# Nanobody substitutions against an HMA domain-containing protein

Target, an HMA domain-containing protein from Bacteroidota (possibly one domain of it): MATLKFKTTLMCSGCVSKVQGPLDKMEGVQNWTVDTDSADKTLTVEVDNPEVGEKVTEAVKKFGFECEPA

Starting nanobody (VHH), numbered sequentially along the chain: QVQLQESGGGLEQAGDSLRLSCAASGLTDDSYAMGWFRQAPGKEREFVAYINGLSGKTYYTNSVKGRFTISRDNAKNTVYLQMNSLKPEDTAVYYCARIDFYTGRPAERLMAYWGQGTQVTVSS

Modelled complex:
Amino acid sequence: MATLKFKTTLMCSGCVSKVQGPLDKMEGVQNWTVDTDSADKTLTVEVDNPEVGEKVTEAVKKFGFECEPA
Amino acid sequence: QVQLQESGGGLEQAGDSLRLSCAASGLTDDSYAMGWFRQAPGKEREFVAYINGLSGKTYYTNSVKGRFTISRDNAKNTVYLQMNSLKPEDTAVYYCARIDFYTGRPAERLMAYWGQGTQVTVSS
Repeated sequence: MATLKFKTTLMCSGCVSKVQGPLDKMEGVQNWTVDTDSADKTLTVEVDNPEVGEKVTEAVKKFGFECEPA
Repeated sequence: QVQLQESGGGLEQAGDSLRLSCAASGLTDDSYAMGWFRQAPGKEREFVAYINGLSGKTYYTNSVKGRFTISRDNAKNTVYLQMNSLKPEDTAVYYCARIDFYTGRPAERLMAYWGQGTQVTVSS
């Protein structure tokens, strides 16, 4: 199990609610957090394998948000 | 800064009901998870109930399932714990807690803010 961090543009609860469902359902993601008060709007995920990080990035970007490894 | 104030504690008899309230103040987003913990004398603090602010999904410890209900009034930034069918084993100080970020699954170690606690005492 690994912890991955991403810089995002998830600025508020409305933004987070759009990615909540996909992240909750994503195989290999044990948990996630978003700190919308931080400068980077950091998304932290606990994953089974680091390879899951590409799926996380793609899912967040699909809704029009930026998401890059931190 | 976020402050949490519990109210509603008191002395009850077994089988009675009691509703606890936790009012949040400060710069509060109603989408964060909030919950209740309790600590009986001589025991470690234990999880009682959470409500996820984004999904509204609720979680309960096994010993309170079917008896306790957590709910939230977003307009008042207040979380409630309705405690039915109280037992002497429910005697404890009840603490309200809140996370300072969004999460898929709340946990005690994620709690950033704690209330001062309210005493609930249940006699037979």

All structures and outcomes here were predicted by computation, and none was measured in an experiment.

## Round 1: L54A

L54A, in the binder's CDR2, reduced predicted binding relative to the starting design. Neither version could be placed reliably on the target, so the cost of trimming leucine to a methyl group could not be traced to a contact.

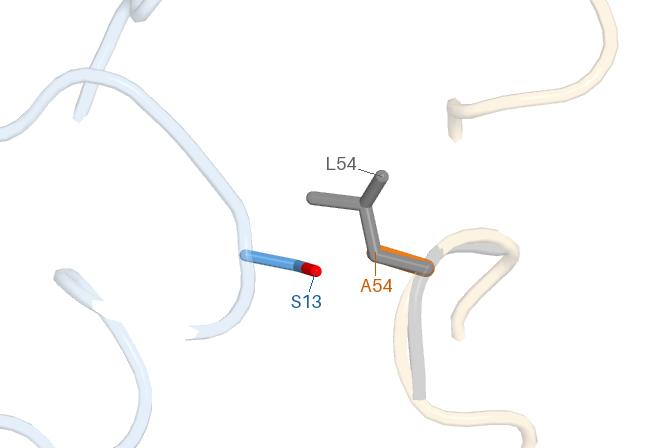
L54A near target S13, with the old binder laid onto the new pose, the old side chain in gray, the new one in orange and the target in blue. The close-ups each come from a single predicted structure, whose polar contacts are dashed; only those that persist from model to model count as bonds in the text.

## Round 2: G104N

The CDR3 substitution G104N ranked lower than the starting design. Asparagine added bulk and would have limited the backbone freedom of glycine, but the binding mode was uncertain before and after, leaving the cause open.

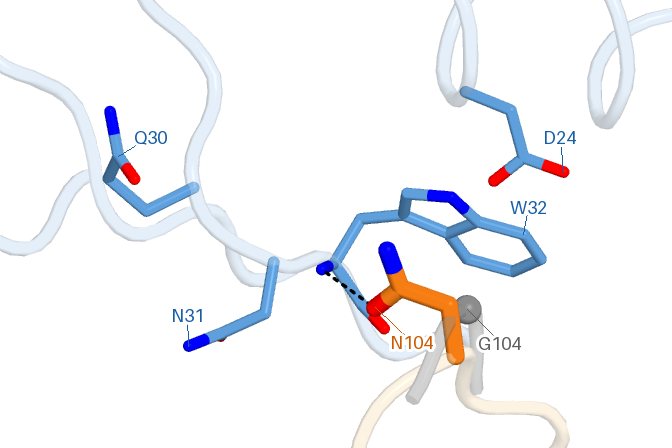
G104N with target residues D24, Q30, N31 and W32.

## Round 3: F101D

F101D, also in CDR3, was disfavored by the calculation, and the starting sequence remained the working design. An aromatic ring gave way to a short acidic side chain. Neither model was dependable enough to show why this hurt.

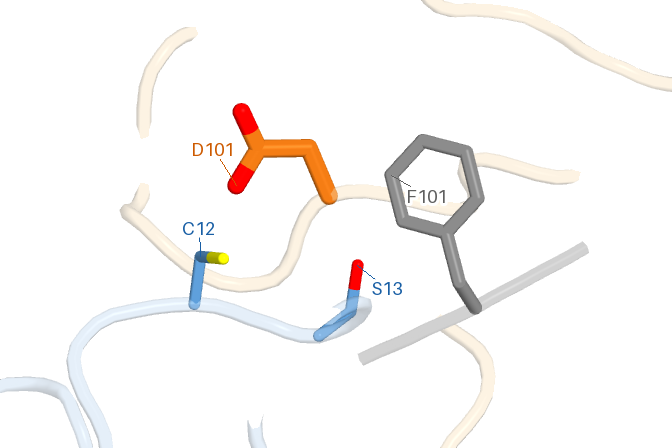
F101D near target C12 and S13, with the old binder laid onto the new pose.

## Round 4: L54N

Predicted affinity decreased with L54N, which was discarded. The substitution put a polar amide of similar size in place of the CDR2 leucine. The nanobody's position on the target stayed unresolved, so there were no contacts to compare.

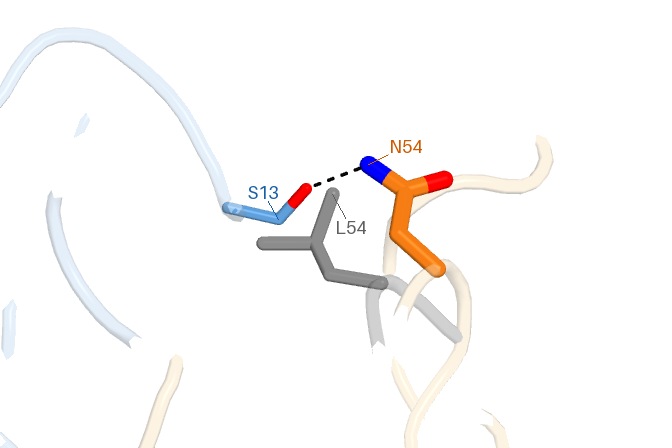
L54N near target S13, with the old binder superimposed on the new pose.

## Round 5: Y32K

Y32K, in CDR1, improved predicted binding and entered the working design. The nanobody now took up a well-defined position, in which its K32 formed a salt bridge with target D37. Tyrosine could not supply that positive charge, and the pairing may have helped settle the binder's orientation.

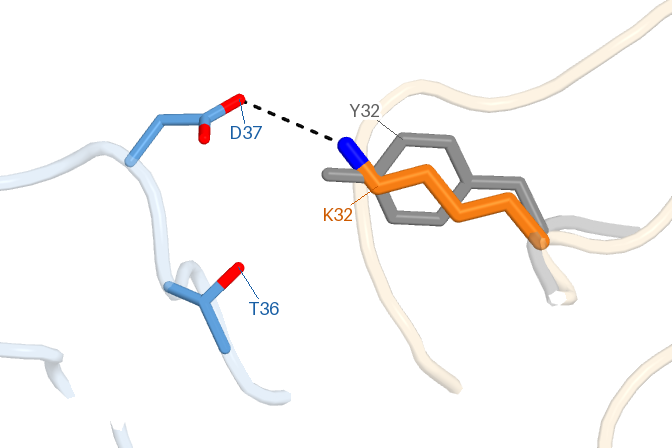
Y32K with target residues T36 and D37.

## Round 6: L54V

L54V was inferior by the score to the Y32K design and was dropped. Binder L54 had rested against the target's helical residues S13, V16 and Q20, whereas with valine the whole placement became uncertain again. Valine is hydrophobic but shorter and branched near the backbone, which suggested that leucine's reach and shape mattered. That reading also fitted the earlier alanine and asparagine results.

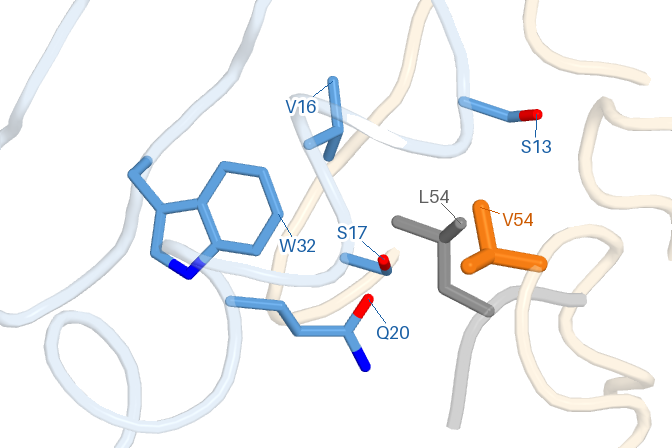
L54V with target residues S13, V16, S17, Q20 and W32.

## Round 7: F101K

Predicted affinity increased with F101K, and it was carried forward. The binder's phenylalanine had lain against target D35, while lysine contacted both T33 and D35 on that strand. No salt bridge was seen, but a positive charge near the acidic D35 was a plausible benefit, consistent with the poorer result for aspartate at this position.

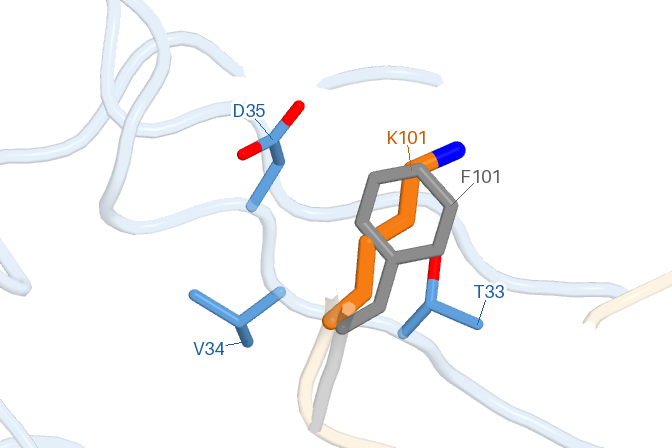
F101K with target residues T33, V34 and D35.

## Round 8: Y102H

Y102H, in CDR3, ranked lower than the working design and was not kept. Binder Y102 had packed against target S13, V16 and T36 while its backbone hydrogen-bonded to that of V34. Histidine preserved all of this except the T36 contact, so its smaller ring probably covered too little of the surface between helix and loop.

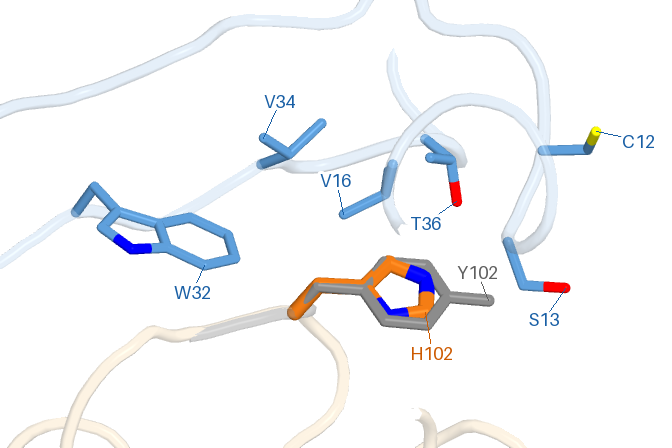
Y102H with target residues C12, S13, V16, W32, V34 and T36.

## Round 9: L110S

Predicted binding was greatly reduced by L110S in CDR3, so leucine stayed. Binder L110 had packed against target T33, but serine made no lasting contact with the target. Binder T103 picked up packing and a hydrogen bond with T33, which did not make up the loss. The size of the drop suggested that leucine's nonpolar cover over this strand was important, perhaps also for the shape of CDR3.

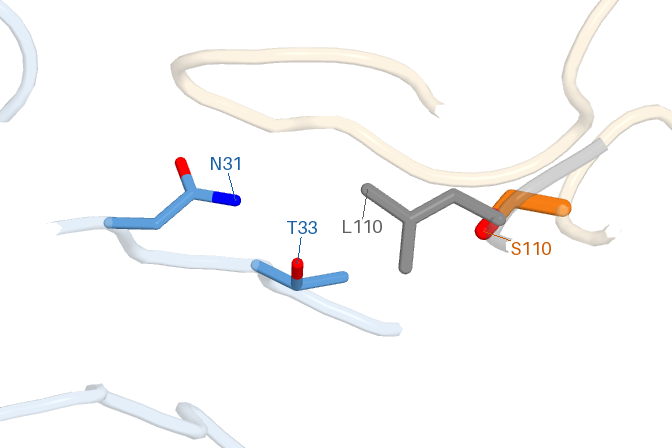
L110S with target residues N31 and T33.

## Round 10: T103V

The calculation favored T103V, which joined Y32K/F101K in the working design. The CDR3 threonine had hydrogen-bonded to the backbone of target W32, and valine instead packed against target T33. The two side chains have nearly the same shape, with a methyl replacing a hydroxyl, so nonpolar contact appeared to be worth more here than the hydrogen bond.

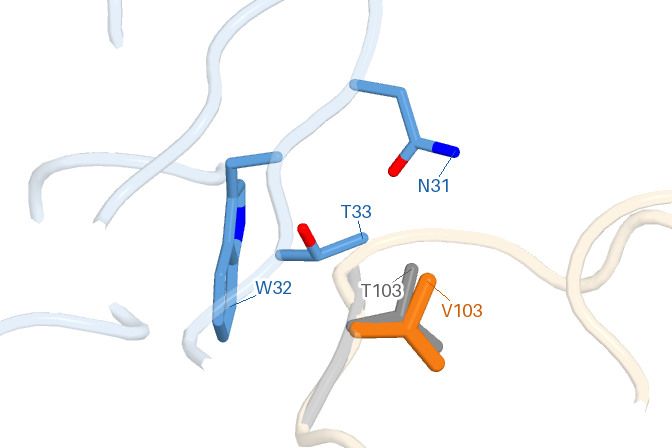
T103V with target residues N31, W32 and T33.

## Round 11: V103Y

V103Y decreased predicted affinity and was set aside. Where the binder's valine had sat against target T33, tyrosine only grazed W32 and T33. The large, rigid ring apparently could not settle into the space that suited valine.

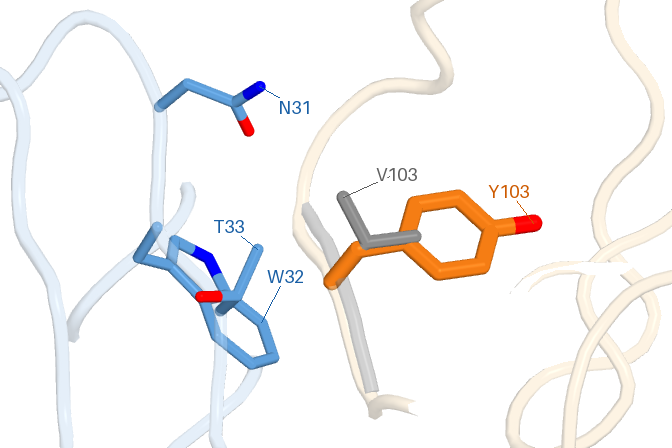
V103Y with target residues N31, W32 and T33.

## Round 12: V103M

With V103M, predicted binding was essentially unchanged, and valine was retained. Methionine also packed against target T33, but binder L110 lost its own contact with that residue. The longer, flexible side chain may simply have taken over surface that leucine had covered, for no net gain.

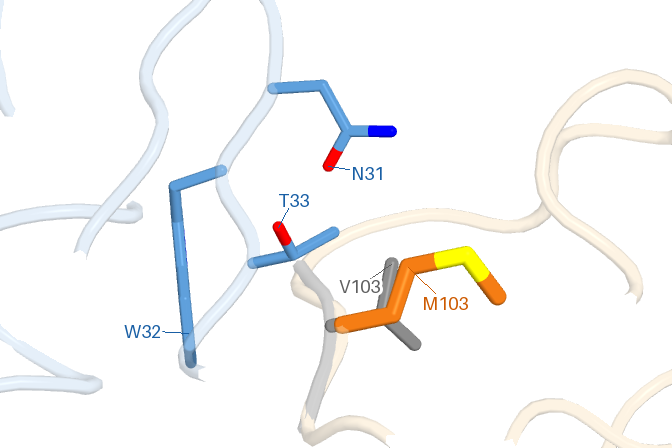
V103M with target residues N31, W32 and T33.

## Round 13: L110I

L110I was inferior by the score, leaving the working design as it was. Isoleucine did not sustain the contact that binder L110 had made with target T33. Since the two are equal in size and similarly hydrophobic, this result and that of L110S pointed to a need for leucine's particular shape.

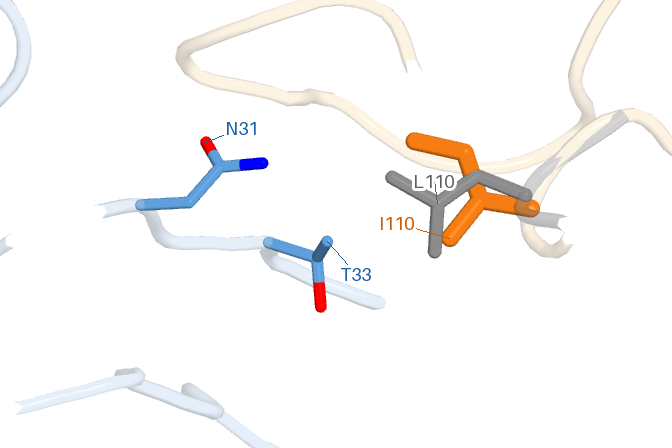
L110I with target residues N31 and T33.

## Round 14: R109H

R109H, in CDR3, ranked about level with the working design and was not adopted. Binder R109 had formed a salt bridge with E46 on a target strand, which histidine merely brushed. The bridge therefore seemed to contribute little, as can happen when charged groups are about as well satisfied by water.

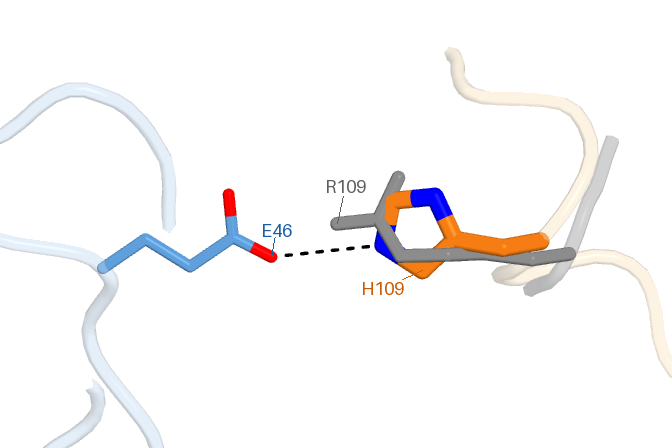
R109H with target residue E46.

## Round 15: I99T

I99T, near the start of CDR3, improved predicted binding and was kept. Neither isoleucine nor threonine had a persistent contact with the target, and the salt bridge from binder K32 to target D37 disappeared. The contacts did not explain the gain, although an effect on the loop's conformation was possible.

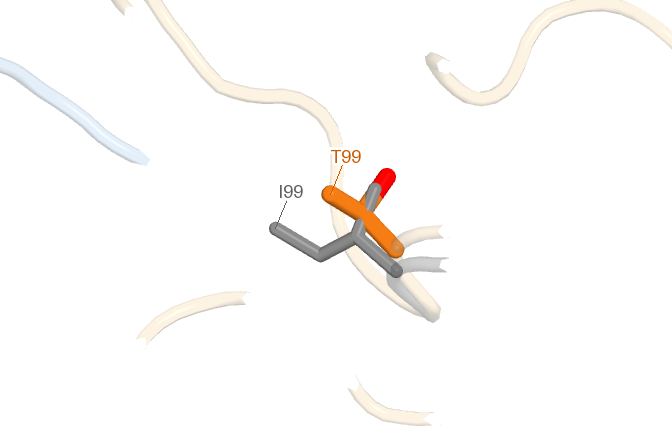
I99T, with no target residue close enough to be drawn.

## Round 16: A33S

The CDR1 substitution A33S ranked higher and became part of the working design. Binder position 33 did not steadily engage the target as either alanine or serine, but hydrogen bonds appeared elsewhere. Binder N52 bonded to target Q20, and binder R105 to the backbone of target D24 and V29. The added hydroxyl may have acted indirectly, by adjusting how CDR2 and CDR3 were presented.

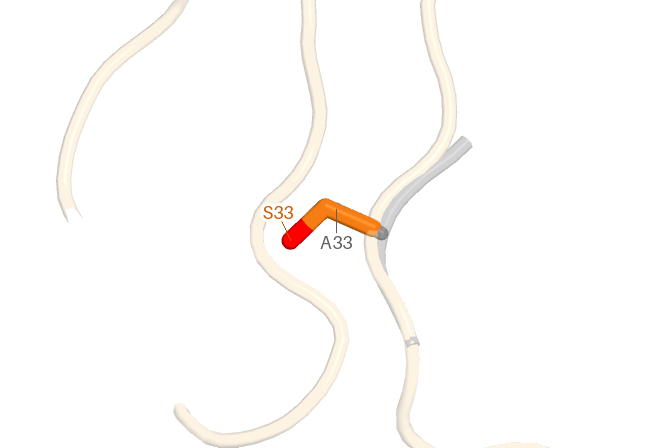
A33S, with no target residue near enough to be shown.

## Round 17: N52T

N52T, in CDR2, was disfavored by the calculation and was not carried forward. The hydrogen bond from binder N52 to target Q20 was lost, and threonine found no stable partner on the target. Binder R105 also lost its bond to the backbone of target V29. New packing of binder L54 against target S17, and of binder K101 against target T33, did not compensate. Asparagine's amide probably reached Q20 where the shorter threonine could not.

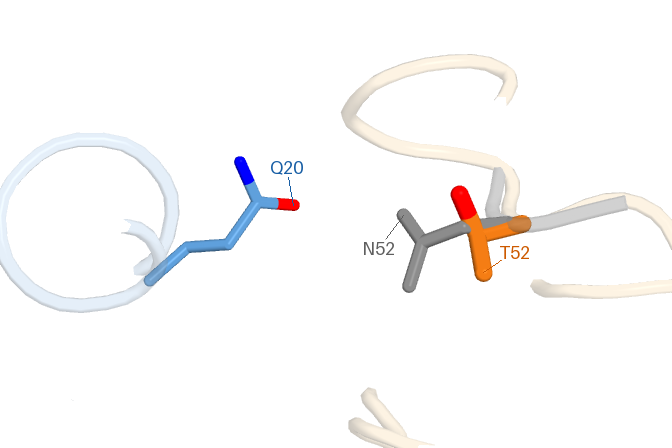
N52T with target residue Q20.

## Round 18: Y102D

Y102D reduced predicted binding, so tyrosine remained. Aspartate kept the backbone pairing with target V34 and the contact with V16, but no longer touched S13 or T36. Binder R105 also lost its hydrogen bonds to the backbone of target D24, V29 and Q30, although binder K101 gained packing against target T33. As with histidine, a smaller side chain seemed unable to fill the site, and here the disturbance appeared to spread along CDR3.

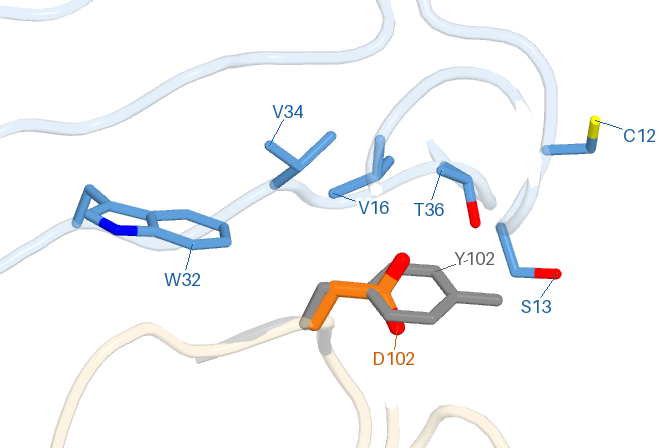
Y102D with target residues C12, S13, V16, W32, V34 and T36.

## Final design: Y32K/A33S/I99T/F101K/T103V

The best design overall was the one reached in round 16. It carried Y32K/A33S/I99T/F101K/T103V, ranked far higher than the starting nanobody and had a confidently predicted interface.

Final sequence: QVQLQESGGGLEQAGDSLRLSCAASGLTDDSKSMGWFRQAPGKEREFVAYINGLSGKTYYTNSVKGRFTISRDNAKNTVYLQMNSLKPEDTAVYYCARTDKYVGRPAERLMAYWGQGTQVTVSS

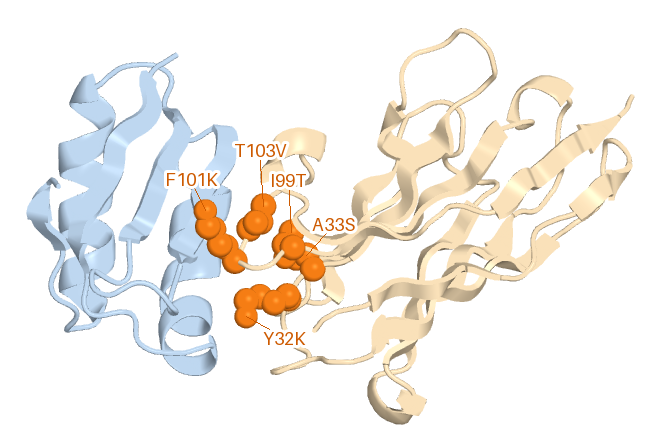
The whole final complex, with the target in pale blue, the binder in pale orange and the side chains that differ from the start as orange spheres.

## What the predictions favored against this target

The predictions favored a CDR3 lying along the target's strand, with binder Y102 and G104 pairing backbone to backbone with target V34 and W32, respectively. Tyrosine at binder position 102 also reached target S13, V16 and T36. Target T33 was best covered by leucine at binder position 110 together with a compact nonpolar residue at 103, where valine was preferred to threonine and methionine was tolerated. Beside target D35, binder position 101 did best with lysine. Binder R105 hydrogen-bonded to the backbone of target D24, V29 and Q30, and through its own backbone to N31, but was never varied.

On the target's helix, the calculation preferred leucine at binder position 54 against S13, V16 and Q20, and asparagine at 52 to hydrogen-bond with Q20. Small hydroxyl-bearing residues at binder positions 33 and 99 helped without steady contacts of their own. Salt bridges looked less essential: that of binder R109 could be lost at no clear cost, and that of binder K32 was absent from the final design, although it had accompanied the first well-defined complex.

The substitution most to be avoided for predicted affinity was L110S. Also disfavored in the binder were isoleucine at 110, alanine, valine or asparagine at 54, histidine or aspartate at 102, tyrosine at 103 and threonine at 52. Aspartate at 101 and asparagine at 104 ranked lower too, though both were tried only while the binding mode was still uncertain.